Shaping a nanobody against a bacterial Pleckstrin homology domain protein

Our target was a bacterial Pleckstrin homology domain-containing protein from Bacillales.

Target sequence: MGTTMKNFLNNLTGNMSESTVNEAARKLKDLLVSNETVEKSFKIFRDAIVFTNLRIILIDVQGVTGSKVSYHSIPYKSIVSYEIETAGTLDLDSELKIYISGQAEPLKKEFKKGSNIKEVGQLIGEHLLHV

Starting nanobody: QVQLQESGGGLVQAGGSLRLSCAASGIIISKNPMAWYRQTPGKQRERIAIIFSFGSTRYVDSVKGRFTISRDDAKNTMYLQMNSLIPEDTAVYYCNLVEIDLGRIKDFWGRGTQVTVSS

The two are predicted to dock like this:
Amino acid sequence: MGTTMKNFLNNLTGNMSESTVNEAARKLKDLLVSNETVEKSFKIFRDAIVFTNLRIILIDVQGVTGSKVSYHSIPYKSIVSYEIETAGTLDLDSELKIYISGQAEPLKKEFKKGSNIKEVGQLIGEHLLHV
Amino acid sequence: QVQLQESGGGLVQAGGSLRLSCAASGIIISKNPMAWYRQTPGKQRERIAIIFSFGSTRYVDSVKGRFTISRDDAKNTMYLQMNSLIPEDTAVYYCNLVEIDLGRIKDFWGRGTQVTVSS
């Protein structure tokens, strides 16, 4: 587990017990394939967005105590387009929509004031560039 | 105004090395993905290496292991270290910067620098 994974786990601890954070780290590590590395992660309240070299992993912390953690994988090659909707500026509440091949409705993720939605949108855009 | 200026091209014998530079002005390179492209006469321009804003790099198979893309954020300059050059590497090499703003993509290009690899 790389340095970016450790930083991600530290950012999760605000609403979770240490044992729950350790379990989330193990489950995320088990989801990664052998040639997969975490490139960057962002905390959104107690949820997170993780960028690897292959996919976006949306991590939803569920329940009042954070006892359940959901992991949603979105391979970059399945992304058709994305959009960012704002209330005027990126410093206000914003919504990210990710349009996935074969799905009629986009995935939606709300970002509160002060969130890193511009940087998240930047990283999504960068991964849609093929090489 | 965004400007990209390549340098470091020239004539080199097969097996040799060259280092290309791309100096950028009017934009911060560490916040934007940058790439090297090359083009031979009569063919489409191909992207051979990319460095992402977060520092990761990717290469096409034909140059992997021989070429290294890097950047110096303090000098606002991107590099391409080209080792083990072969005549097939002969091309005009272009610096590219991609600006992404709320899903809109803008490409900026340098004027190109010629690399010629003699047998």

The site included the target's helical residues Q122, L123, G125, E126 and H127, the following loop residues L129 to V131, and strand residues such as E39, K40 and Y82. Numbering runs sequentially along each chain, without an antibody scheme. All structures and binding effects were computed, not measured, and may be mistaken. Each candidate was compared with the parent sequence, the best design up to that point.

The first candidate combined N to H at position 32 in CDR1 with F to I at position 54 in CDR2, and it came out ahead in the prediction. N32 had only grazed the target's Q122, and histidine found no lasting partner. F54 had rested on the target's E39, L123, E126 and H127, whereas isoleucine kept the first two and added K40. The binder's neighbouring F52 now reached H127. The pair could not be separated here, and both entered the parent sequence.

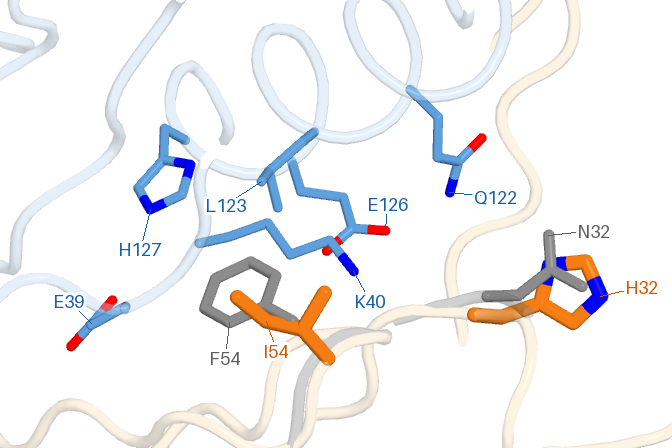
F54I and N32H near the target's E39, K40, Q122, L123, E126 and H127, with old side chains gray, new ones orange and target residues blue. The close-ups each come from a single predicted structure, whose polar contacts are dashed; a bond that most other predictions lack is treated as absent in the text.

Changing I to S at position 100, in CDR3, gave a candidate predicted to bind far more weakly. Isoleucine had lain against the target's G125 and E126, and with serine no reliable complex emerged. Glycine leaves an open patch on a helix, which a small polar side chain probably could not cover.

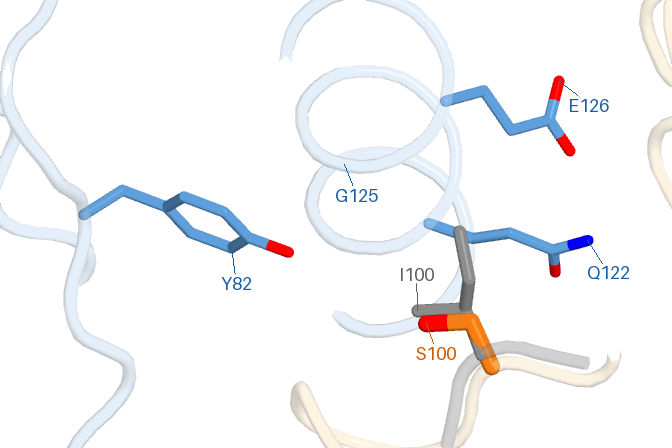
I100S beside the target's Y82, Q122, G125 and E126.

With F to W at position 52, in CDR2, the candidate fell far behind in the prediction. Phenylalanine had leaned on the target's E126 and H127, but the tryptophan variant could not be placed with confidence. The larger ring may have lacked room.

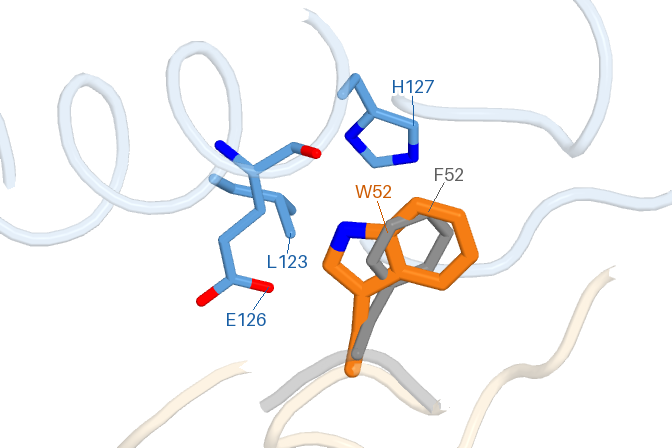
F52W, laid onto the parent's pose, near the target's L123, E126 and H127.

I to Y at position 100 was expected to make a weaker binder. Tyrosine kept isoleucine's contacts, added the target's Q122 and L129, and hydrogen-bonded to the backbone of G125 and E126. However, the binder's R47 lost its hydrogen bond to the L129 backbone, and its S56 lost one to E39. Accommodating the ring may have cost more than the new contacts returned.

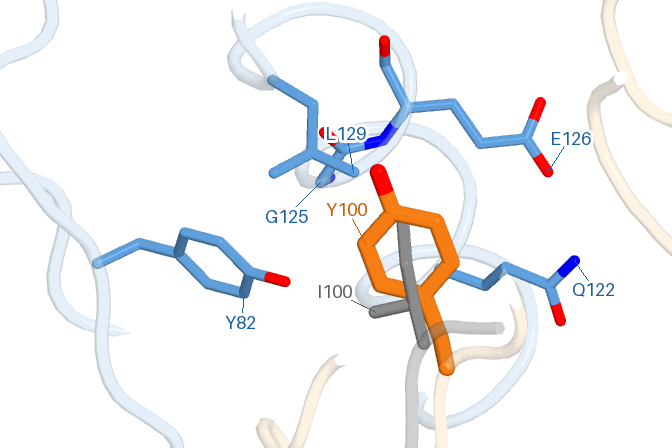
I100Y with the target's Y82, Q122, G125, E126 and L129.

Mutating I to W at position 54 left predicted binding about level. Tryptophan traded the target's K40 for E126 and H127, while the binder's F52 lost H127, R47 lost V131 and S56 lost its bond to E39. Gains and losses perhaps cancelled, and isoleucine stayed.

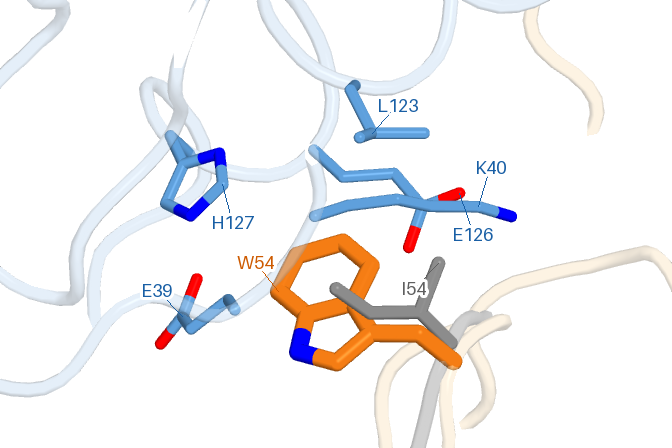
I54W among the target's E39, K40, L123, E126 and H127.

A candidate with P to K at position 33, in CDR1, was predicted to bind worse. Proline had sat against the target's E126 and L129. Lysine hydrogen-bonded to both backbones but no longer packed against L129, and the binder's V98 and R47 also lost contacts with that leucine. Nonpolar cover for L129 seemed more valuable than the new bonds.

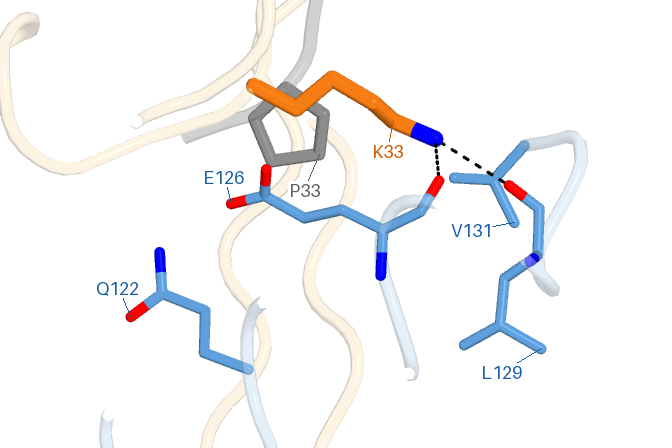
P33K near the target's Q122, E126, L129 and V131.

Pairing F to Y at position 52 with I to S at position 100 was far inferior by the score. The old residues had spanned the target's G125, E126 and H127, and their replacements yielded no dependable pose. Serine alone had already done that, so we learned little about tyrosine.

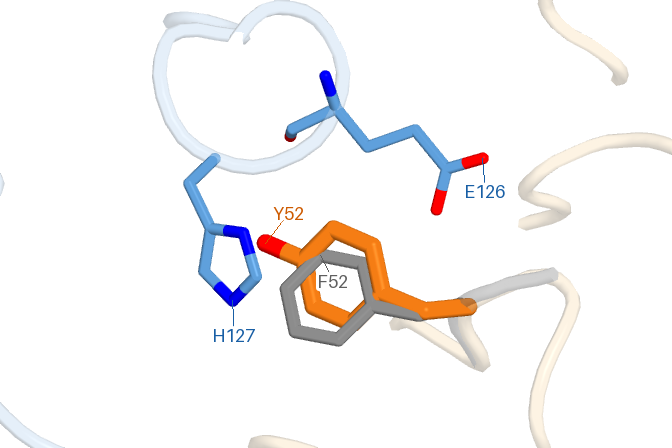
F52Y, laid onto the parent's pose, beside the target's E126 and H127.

I to T at position 54 came out behind in the prediction. Threonine still touched the target's E39 and L123 but no longer K40. Being smaller and more polar than isoleucine, it was presumably a poorer partner for the leucine.

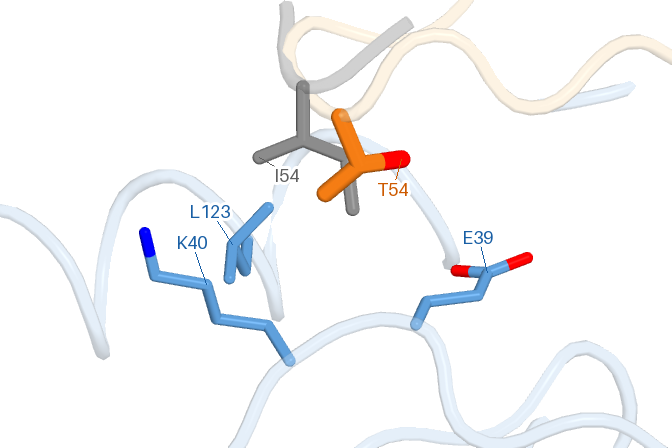
I54T with the target's E39, K40 and L123.

For F to L at position 52, the prediction was much tighter binding. Leucine met the same target residues as phenylalanine, E126 and H127, while the binder's R58 gained contact with V131 and lost a hydrogen bond to the N53 backbone. These changes hardly explained so large a gain, though, given the tryptophan result, a smaller side chain may have fitted more easily. L52 joined the parent sequence.

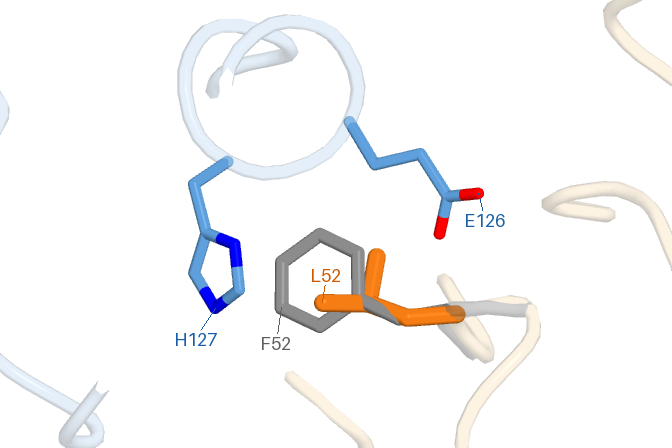
F52L against the target's E126 and H127.

Replacing S with D at position 56, in CDR2, produced a candidate expected to be a weaker binder. Serine had lain against the target's E39, so aspartate put two negative charges close together, and repulsion was the likely cost. The binder's R58 also lost its contact with N53 and its hydrogen bond to H127.

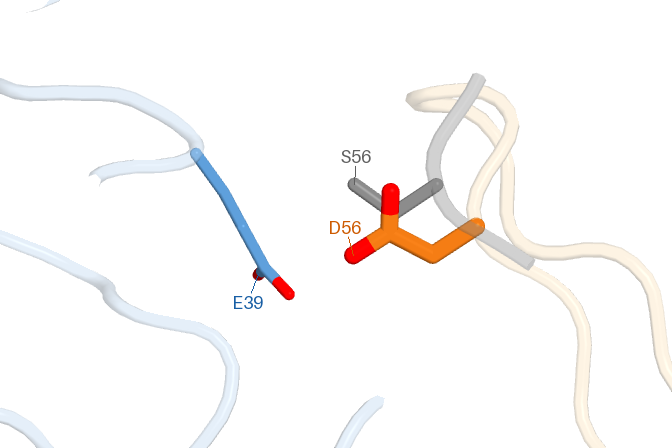
S56D next to the target's E39.

I to V at position 100 was predicted to bind far worse. Just one carbon smaller, valine left the target's G125 and E126 and merely brushed Q122 and L129. The binder's L52 lost E126 too, and I50 lost L129. Like serine, valine was apparently too short to reach the helix properly.

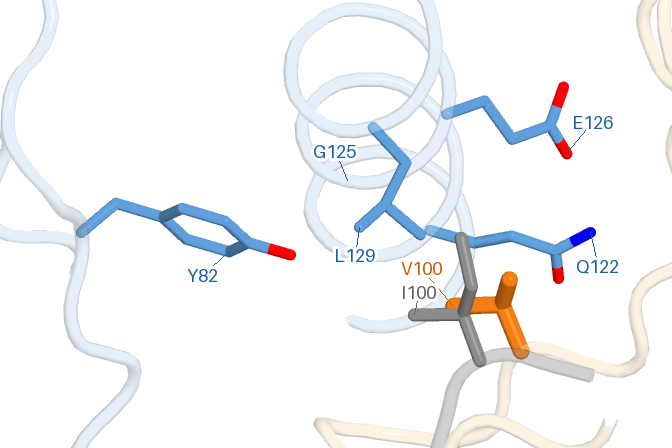
I100V near the target's Y82, Q122, G125, E126 and L129.

The candidate with I to F at position 105, in CDR3, was superior by the score. Isoleucine had scarcely reached the target's L129, whereas phenylalanine settled against Y82, G125 and L129. The ring plausibly covered nonpolar surface that had gone unused, and it was carried into the parent sequence.

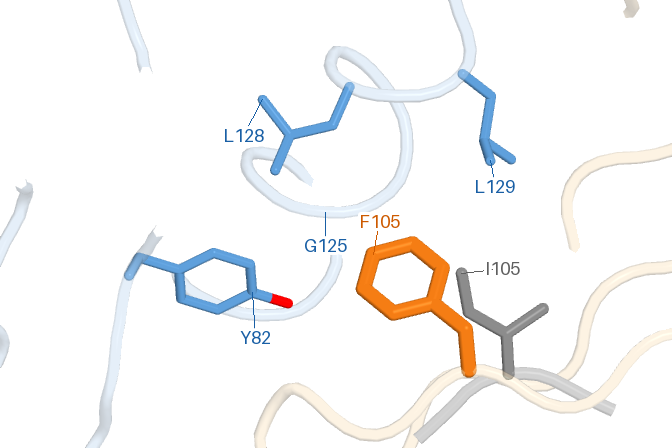
I105F with the target's Y82, G125, L128 and L129.

Returning I to F at position 54 was predicted to weaken binding. The ring added the target's E126 and H127 to isoleucine's E39 and L123, but the binder's L52 lost H127, and R47 stopped packing against L129 and V131. This single mutation supported isoleucine's part in the first candidate's gain. The contacts did not explain why tryptophan had held level when phenylalanine did not.

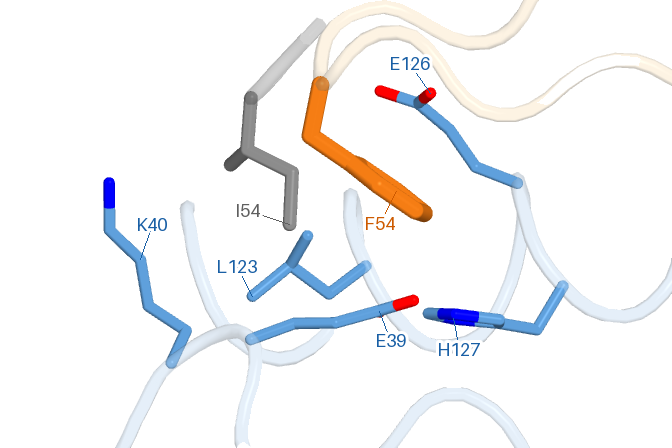
I54F among the target's E39, K40, L123, E126 and H127.

Together, I to R at position 100 and G to M at position 103, both in CDR3, came out far behind in the prediction. Arginine formed a salt bridge with the target's E126 and a hydrogen bond to Q122, but gave up isoleucine's contact with G125. G103 had skimmed the target's Y82, and methionine held nothing steadily. The binder shifted, and its I50 came away from L129 and V131. Neither mutation could be blamed alone.

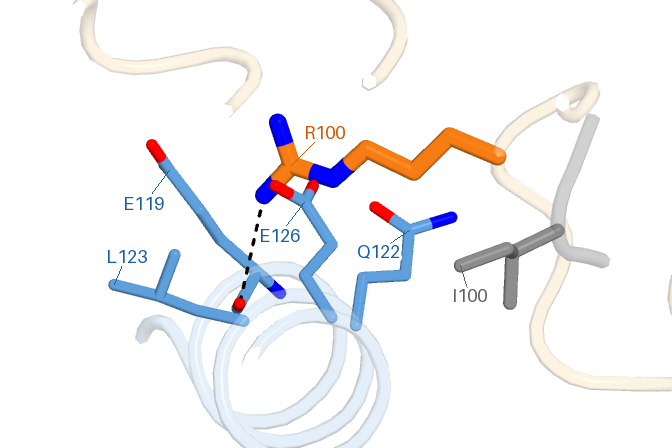
I100R near the target's E119, Q122, L123 and E126, with the old binder laid onto the new pose.

V to I at position 98 with G to Y at position 103, again in CDR3, was predicted to bind more weakly. Isoleucine touched the target's L129 just as valine had, tyrosine found no stable contact, and the binder's F105 lost Y82. Removing a flexible glycine may have altered the loop, although the two mutations were not tested separately.

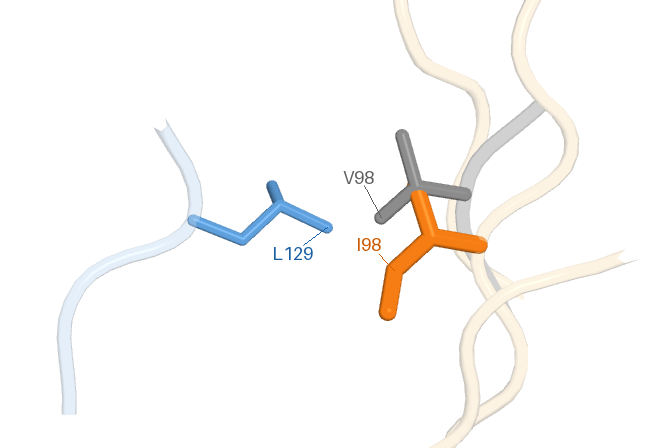
V98I beside the target's L129.

The best design carried N32H, F52L, F54I and I105F. It had a confidently modelled interface and was predicted to bind far better than the starting nanobody.

Final sequence: QVQLQESGGGLVQAGGSLRLSCAASGIIISKHPMAWYRQTPGKQRERIAIILSIGSTRYVDSVKGRFTISRDDAKNTMYLQMNSLIPEDTAVYYCNLVEIDLGRFKDFWGRGTQVTVSS

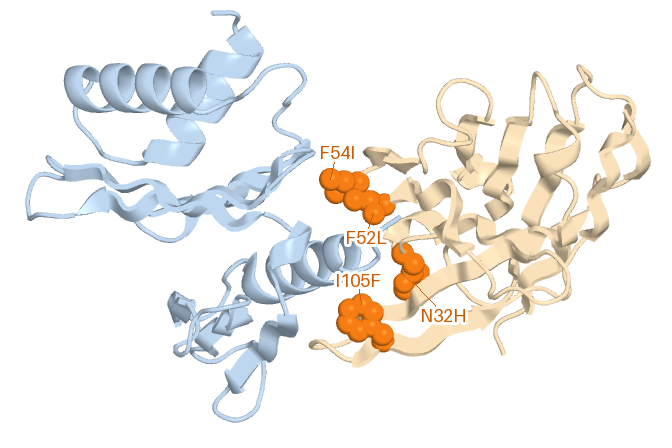
The whole final complex, with the target pale blue, the binder pale orange and side chains that differ from the start as orange spheres.

For this target, the predictions favored nonpolar side chains of the right size along the helix and the loop after it. The binder's P33, I50, V98 and F105 surrounded the target's L129, with the ring at 105 also reaching Y82 and G125. Isoleucine was preferred at position 100, over G125 and E126, and leucine at 52, against E126 and H127. Isoleucine suited 54, beside L123, with tryptophan about equal. Polar contacts completed the modelled interface: the binder's S53 bonded to E126, S56 and R58 engaged E39, and framework R47 held the backbone of L129 and H130.

The predictions argued against a larger ring at 52, shorter side chains or tyrosine at 100, threonine or phenylalanine at 54, lysine at 33 and a negative charge at 56. Extra contacts at one position were no advantage when the rest of the interface paid for them.